The target is the protein component of ribonuclease P, the enzyme that trims the 5′ ends of precursor tRNAs. Its site spans helices, strands and adjoining loops, where aromatic and aliphatic side chains lie among arginines and lysines.

Target sequence: MHKKLRLRNRADFNRIYRFGKSFANRQLVVYWSNKPDIERFRLGVSASKKIGNAVVRNRMRRLLKEIVRLHEAEIRDHVDLILIVRSGAVGMEYKELEKSVLHVLRKASLLRASGR

Starting binder, a nanobody (VHH): EVQLLESGGGLVQPGGSLRLSCAASGFSLSSYQMSWVRQAPGKGPEWVSGIIEEYGLTYYADSVQGRFTISRDNSKNTLYLQMNSLRAEDTAVYYCARRQIVSDDYDWPQEGTESRGQGTLVTVSS

Folding the sequences together gives this model.
């Protein structure tokens, strides 16, 4: 994923957690906040120690980043978002996790409006 | 009636430790995002730490990361802040605060629009 689309510093994560909006399904939470001064979006991913060891957490983060990368054209502009892994996502393969990502993004109105 | 009661403050030497408590009544901690905020003499409020236990999320201001730990005990409806390696700049009145967890709502309340207690004074002095 392009480095300009990555949310990286702690202060940005904290601002989104403190002041942003959220939606949760059984596998994921999305936190987001409008960011008018960026062209597209920036993605952060979070996996707490409650969901597993470092191998599990790194696998989940890698999968989420890849899913978002392959759908980046569908994500709305001017937003910072964080995907948080919940225990219900652990052990999922790409296709199942992809459906869950699209579900939370759609419910949060983070996908581009479509004529369809 | 919603009430938050902070306690556990006091005088401590630099490098020392304190554990703050926030007893909640009139609501369940599990239904809210909880935080600690501090205010040093003559300064504005500074956010310190937050917790959303349901999501396994704890987070901290850079100034306290690695030194402070936020936690809660649902059976006692009490929020905690464990403060280690205290410094003079940690001297402040500490407040616990709540925010509603928003699942399907765009209008998340701004920090400072929710209840907070009367505070507990922490003084770090040699």
């Amino acid at each position: 994923m392009h480095k300009k689309l990555r949310l990286r510093n702690r202060a940005d994560f904290n601002r989104i957690y403190r002041f942003g909006k959220s939606f949760a399904n059984r596998q994921l939470v999305v936190y987001w906040s409008n960011k008018p001064d960026i062209e597209r979006f920036r993605l952060g991913v979070s996996a707490s120690k409650k969901i597993g060891n470092a191998v599990v957490r790194n696998r989940m983060r890698r999968l989420l980043k890849e899913i978002v990368r392959l759908h980046e054209a569908e994500i709305r502009d001017h937003v910072d978002l964080i995907l948080i892994v919940r225990s219900g996502a652990v052990g999922m393969e790409y296709k199942e996790l992809e459906k869950s990502v699209l579900h939370v993004l759609r419910k949060a109105s983070l996908l581009r409006a479509s004529g369809r | 009636e919603v009430q938050l009661l902070e306690s556990g403050g006091g005088l401590v030497q630099p490098g020392g430790s304190l554990r703050l408590s926030c007893a909640a009544s009139g609501f369940s901690l599990s239904s809210y995002q909880m935080s600690w905020v501090r205010q040093a003499p003559g300064k504005g409020p500074e956010w310190v730490s937050g917790i959303i236990e349901e999501y396994g999320l704890t987070y901290y201001a850079d100034s306290v990361q690695g030194r402070f730990t936020i936690s809660r005990d649902n059976s006692k409806n009490t929020l905690y802040l464990q403060m280690n390696s205290l410094r003079a700049e940690d001297t402040a009145v500490y407040y616990c605060a709540r925010r509603q967890i928003v699942s399907d709502d765009y209008d998340w309340p701004q920090e400072g629009t929710e209840s907070r207690g009367q505070g507990t004074l922490v003084t770090v002095s040699s």

All structures and binding changes here come from computation, not experiment. Residues are numbered sequentially along each chain, not by an antibody scheme.

At the start, the binder's CDR2 lays I52, Y55, L57 and Y59 across a patch that includes target Y17, V29 and Y31, while its E54 forms a salt bridge with target R86. The framework meets target R10, N14 and R18. Binder Q33 in CDR1 and R99 in CDR3 hydrogen-bond to the target backbone. Each variant makes swaps in the best binder so far, called the template.

What happens with L57V in CDR2 and D104P in CDR3? Predicted affinity is much higher, and this variant becomes the template. V57 keeps leucine's contact with target Y17 and adds I84. Binder Y55 also reaches target I84, and binder Y59 gains target N14 and R18. P104 only grazes target F23 and A24, where aspartate rested against F23. CDR2 may sit more snugly, though neither swap is tested alone.

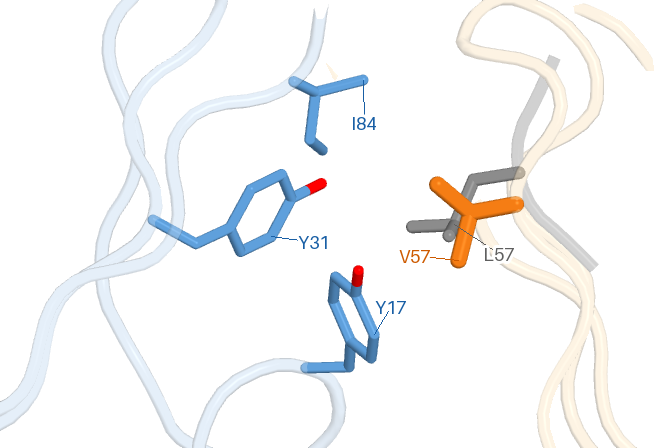
L57V beside target Y17, Y31 and I84, with the old side chain gray, the new one orange and target residues blue. Throughout, dashed lines are the polar contacts of just the one model drawn; the description keeps to bonds found in a majority of the models.

How do E53D, Y59I and P109Y fare? They are predicted to impair binding severely. In the template, E53 makes a backbone hydrogen bond to target K50, Y59 covers target N14, Y17 and R18, and P109 has no lasting contact. Isoleucine may cover that helix poorly, but the variant cannot be placed reliably enough to tell.

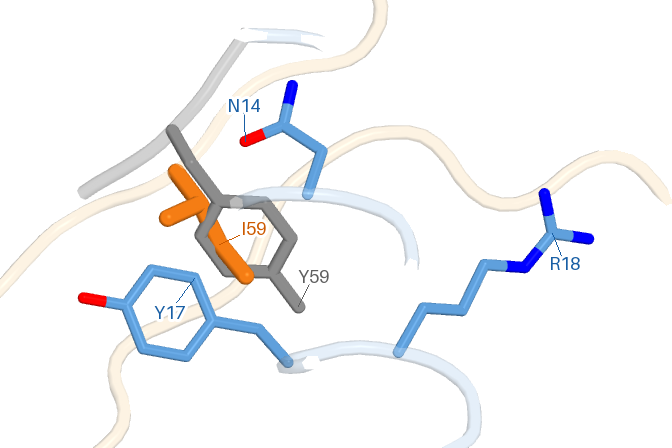
Y59I with target N14, Y17 and R18.

What about G56L with Y59W? This pair is far inferior by the score, and no dependable binding geometry emerges. Binder G56 only skims target S48 and K50 in the template. Both swaps add bulk, and tryptophan, although aromatic, may not fit where tyrosine lies along the target helix.

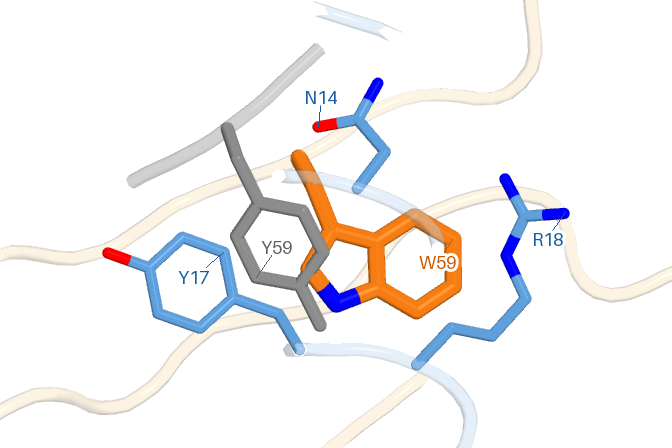
Y59W with target N14, Y17 and R18.

What follows from Q33I and G56D? Predicted affinity is much lower, and the binder's position becomes uncertain. Isoleucine cannot make the side-chain hydrogen bond that binder Q33 offers target Y31. Aspartate near target K50 might seem a natural charge match, but no benefit shows in this combination.

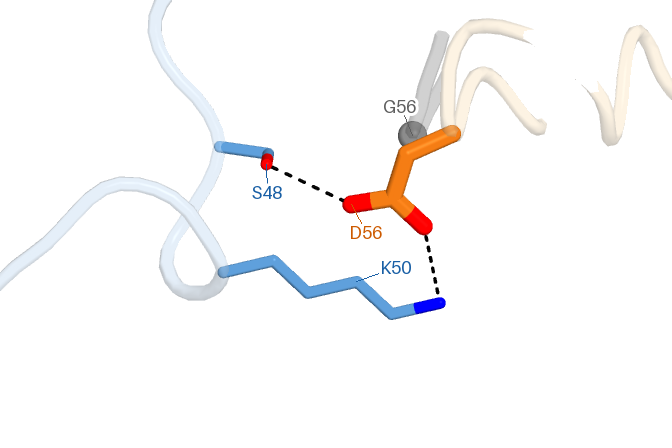
G56D near target S48 and K50.

How does the template respond to Q33Y, Y55F and P109Y? The set is predicted to be highly damaging. It replaces the glutamine bonded to target Y31 and strips the hydroxyl from the ring lying on target V29, Y31 and I84. Disturbed packing around Y31 is plausible, but there is no trustworthy complex to inspect.

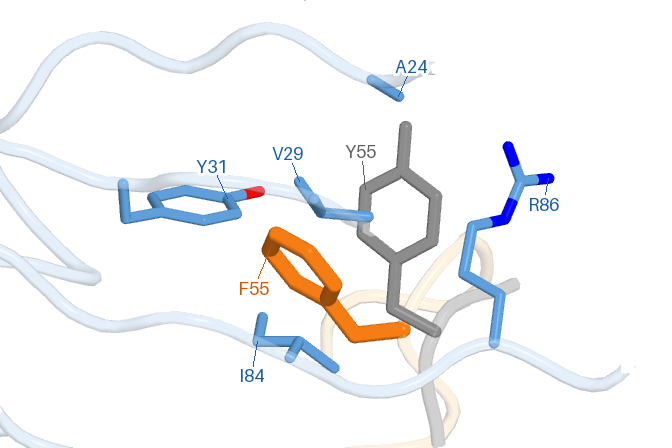
Y55F laid onto the earlier design's pose, with target A24, V29, Y31, I84 and R86.

What if CDR2 takes Y55N, G56M and Y59R? These swaps are expected to reduce affinity greatly, and the model settles on no clear arrangement. Both tyrosines lose their rings. Asparagine probably offers too little surface to target V29, Y31 and I84, while arginine would bring positive charge close to target R18.

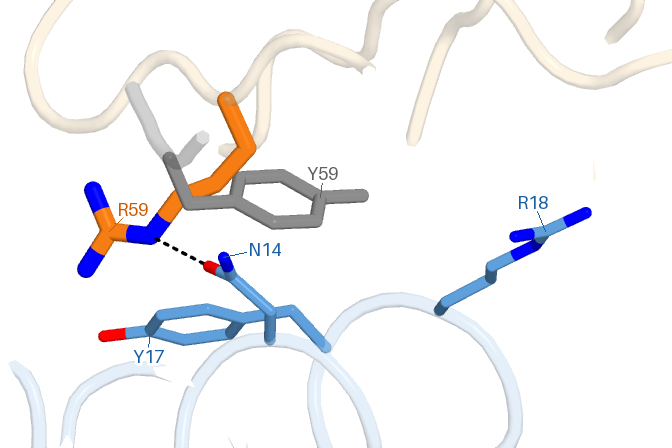
Y59R with target N14, Y17 and R18.

Where do I52N, Y55W and Y59W lead? The variant is far inferior by the score and has no credible docked structure. Binder I52 normally lies against target Y31, a hydrophobic role that likely suits asparagine poorly. The tryptophans may also crowd spaces that tyrosines fill.

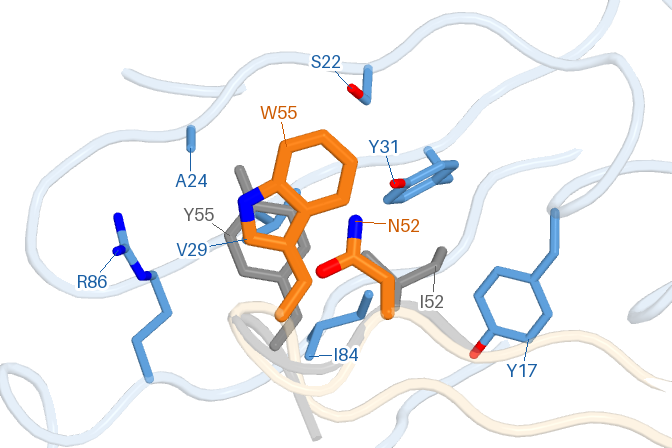
Y55W and I52N laid onto the earlier design's pose, near target Y17, V29, Y31 and I84.

What is the effect of Y55F, P104I and P109E? Predicted affinity is lower. F55 retains target V29, Y31 and I84 and adds R86. I104 brushes target F23 but no longer A24, and position 109 stays unengaged. Elsewhere, binder V57 loses its packing against target I84, as does binder R99 against target R18, so the cost may be indirect.

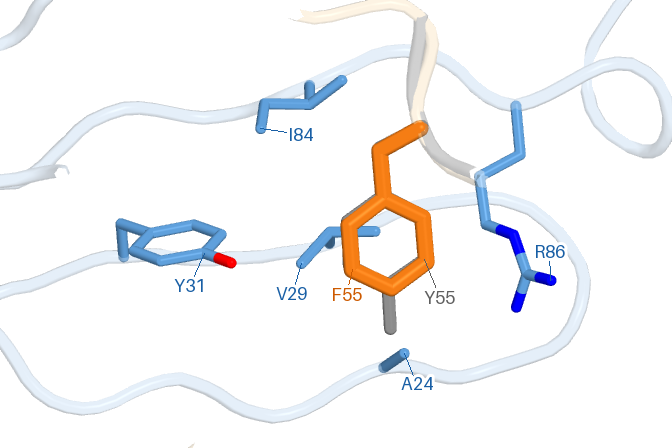
Y55F among target A24, V29, Y31, I84 and R86.

How do G56Y, V57W and Y59N compare with the template? They are predicted to impair binding greatly, leaving the complex unresolved. Tryptophan may be too large for valine's place against target Y17 and I84, and asparagine too small to replace tyrosine across target N14, Y17 and R18.

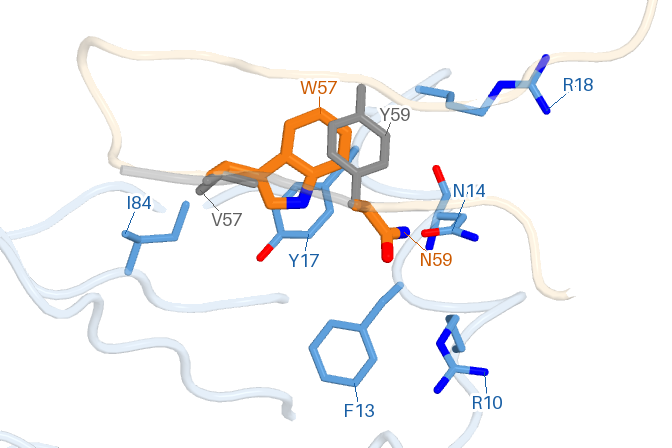
V57W and Y59N laid onto the earlier design's pose, near target N14, Y17, R18 and I84.

What comes of S103Y, Y106S and W108Q, all in CDR3? They are predicted to be advantageous, and all pass into the template. Position 103 still has no stable partner, while S106 now lightly touches target F23 and A24. Q108 gives up tryptophan's packing on target K21 and S22 for a faint contact with F23. These contacts do not explain the gain.

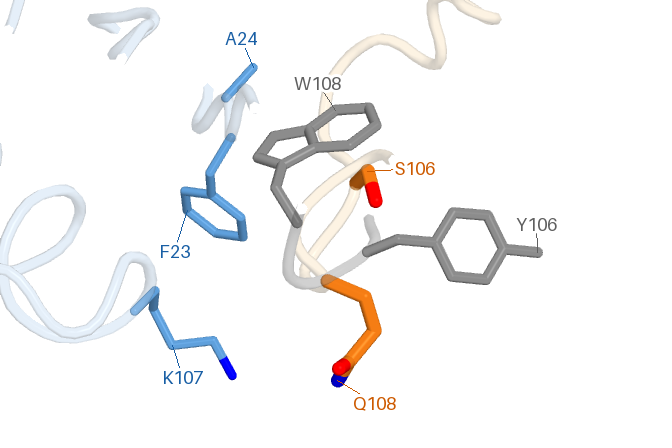
W108Q and Y106S near target F23, A24 and K107, with the old binder laid onto the new pose.

What do E54Y, D105E and Q108N do? Together they are expected to reduce affinity sharply. The salt bridge from binder E54 to target R86 disappears, and tyrosine merely grazes target K50 and R86. E105 gains glancing contacts, including one with target R86, and N108 leaves target F23. The lost charge pair is the likeliest cause.

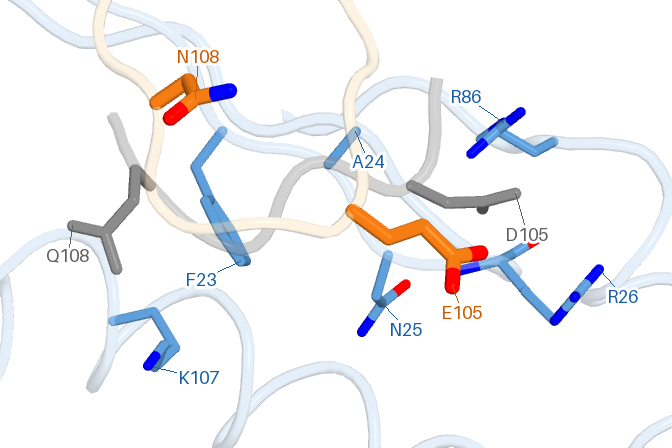
D105E and Q108N near target F23, A24, N25, R26 and R86.

And Y55F paired with Q108E? Predicted affinity is far lower. F55 holds target V29 and R86 but loses Y31 and I84, and E108 gives up the light touch on target F23. The tyrosine hydroxyl may help seat the ring, although the added charge could also contribute.

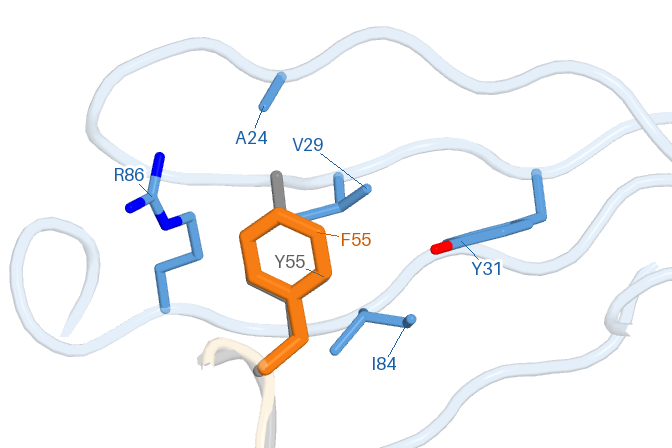
Y55F with target A24, V29, Y31, I84 and R86.

How does a variant with G56H, Y103S and Q108W fare? It is far superior by the score and becomes the template. H56 rests against target K50, which glycine hardly reached. The other swaps restore starting residues, but the binder now sits differently. S103 skims target K21 and S22, and W108 spreads over target G20, K21, W32, S33 and N34, where glutamine only brushed F23.

Binder P104 and S106 gain backbone hydrogen bonds to target K21, and binder Y55 reaches target A24, while binder E53 loses its bond to target K50. Tryptophan covered less of the target before H56 and S106 were present, so its value probably depends on how the surrounding loops sit.

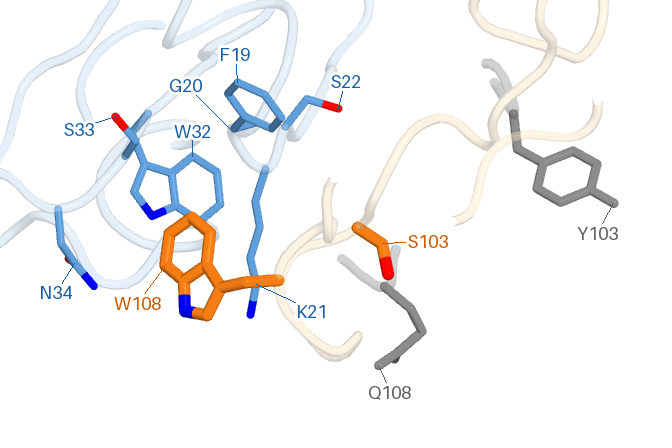
Q108W and Y103S near target G20, K21, S22, W32, S33 and N34, with the old binder laid onto the new pose.

What results from E54D, R99Y and P109N? They are predicted to be very damaging, and the binder shifts. D54 loses the salt bridge to target R86, suggesting that reach matters as well as charge. Y99 leans on target R18 without arginine's bond to its backbone, and N109 loses proline's packing on target F19 and G20. Binder Q100 picks up a bond to that backbone, but binder I52 leaves target Y17 and binder V102 leaves target K21 and S22.

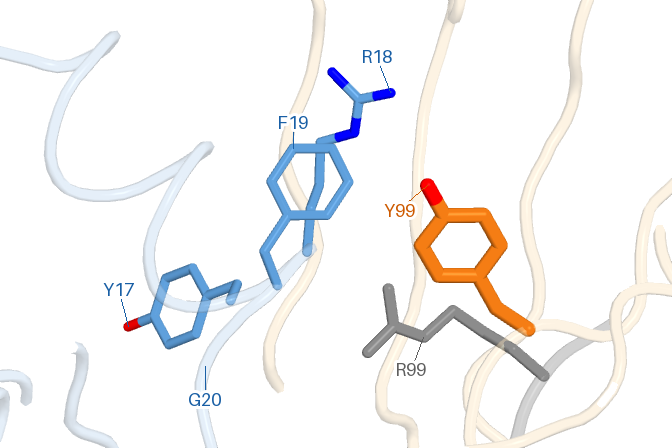
R99Y beside target Y17, R18, F19 and G20.

What if the swaps are Y55R, V102E and W108Y? Predicted affinity is much lower, with no reliable placement of the binder. Arginine would sit on a largely hydrophobic patch beside target R86. Glutamate replaces a valine that touches target K21 and pairs backbone to backbone with S22, and tyrosine offers less surface than tryptophan. Any of these could be costly.

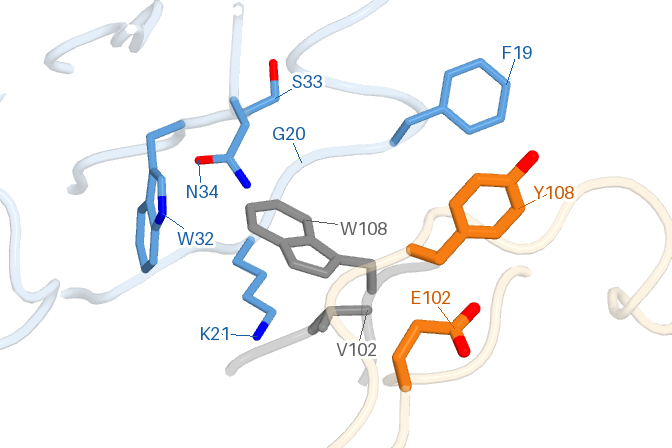
W108Y and V102E laid onto the earlier design's pose, near target G20, K21, W32, S33 and N34.

How about Y59R, V102L and S103R? They are expected to reduce affinity steeply, and their new contacts cannot be assigned. In the template, binder Y59 lies on target R18, while V102 and S103 adjoin target K21. Both arginines would therefore face positive residues, making repulsion a reasonable guess.

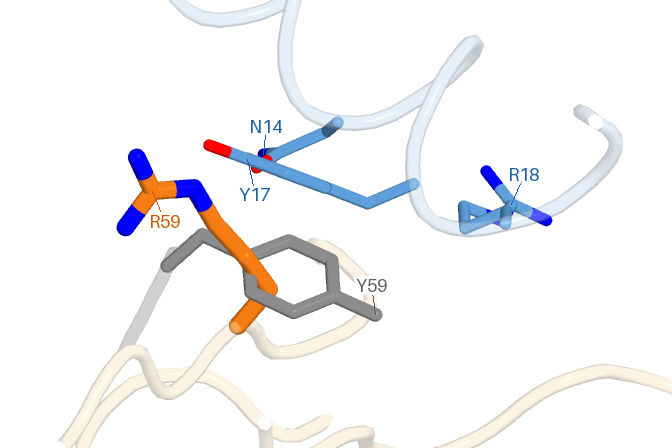
Y59R beside target N14, Y17 and R18.

What happens with I52V and Y55F? This variant is far inferior by the score, though it sheds only a methyl group and a hydroxyl. V52 loses target Y17 and scarcely reaches Y31, while F55 loses target I84 and R86. Hydrogen bonds from binder Q33 to target Y31 and binder V102 to target S22 also go, as does binder W108's contact with target W32. Small CDR2 changes appear to loosen the wider interface.

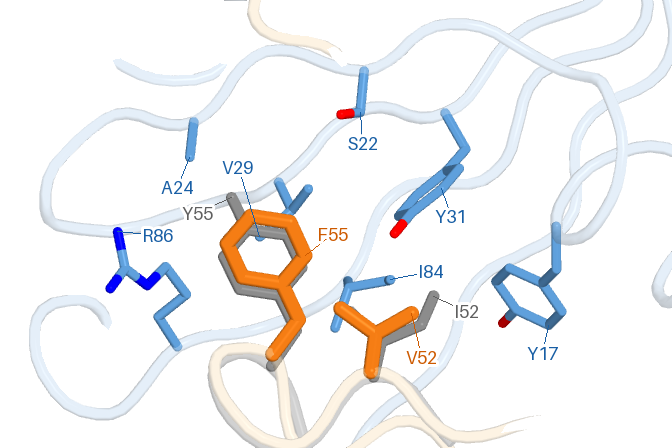
Y55F and I52V among target Y17, A24, V29, Y31, I84 and R86.

What is the outcome of I52T, W108S and E111D? They are predicted to impair binding severely. T52 keeps target Y17 and Y31, but S108 retains none of tryptophan's contacts. D111 loses glutamate's salt bridge to target R18 and its packing on F19. Binder Y55 and V102 also lose contacts, and new hydrogen bonds from binder E53 and R99 do not make up the difference. The shorter CDR3 side chains probably cannot reach their partners.

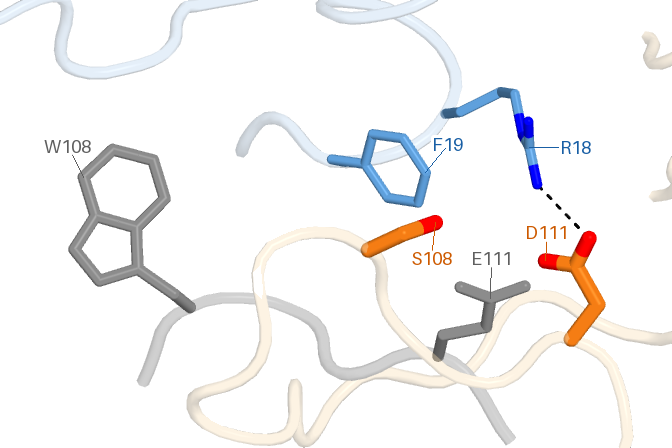
W108S and E111D near target R18 and F19, with the old binder laid onto the new pose.

The best design overall is the template made by G56H, Y103S and Q108W. It differs from the start by G56H, L57V, D104P and Y106S, its predicted affinity is much higher, and its interface is modelled with confidence.

Final sequence: EVQLLESGGGLVQPGGSLRLSCAASGFSLSSYQMSWVRQAPGKGPEWVSGIIEEYHVTYYADSVQGRFTISRDNSKNTLYLQMNSLRAEDTAVYYCARRQIVSPDSDWPQEGTESRGQGTLVTVSS

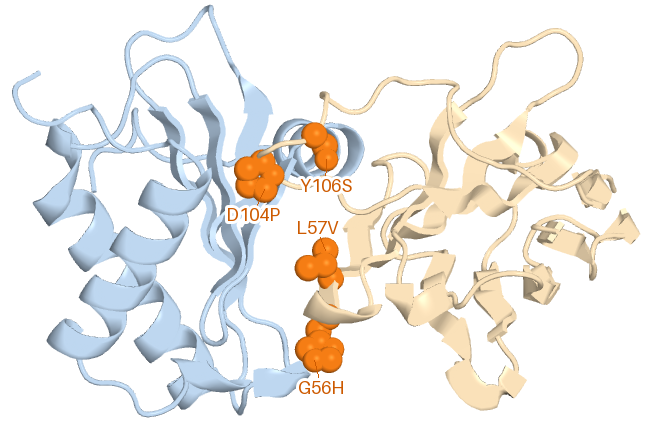
The whole final complex, with the target pale blue, the binder pale orange and side chains that differ from the start as orange spheres.

Against this target, the predictions favor a closely fitted CDR2. Binder I52, Y55 and V57 cover the patch around target Y17, V29, Y31 and I84, with binder Y59 along the helix and H56 against target K50. In CDR3, they favor a broad tryptophan at 108 together with V102, P104 and S106, which make backbone hydrogen bonds to target K21 and S22, and P109 against target F19. Acidic side chains of sufficient reach meet the target's arginines: binder E54 pairs with R86, E111 with R18 and D62 with R10. Binder Q33 and R99 add hydrogen bonds to the target backbone.

The predictions disfavor shortening those glutamates, trimming binder I52, placing arginine opposite the target's positive residues, and replacing binder Y55 or Y59, even with another aromatic. Because every variant combines swaps, these preferences are better supported as a set than one at a time.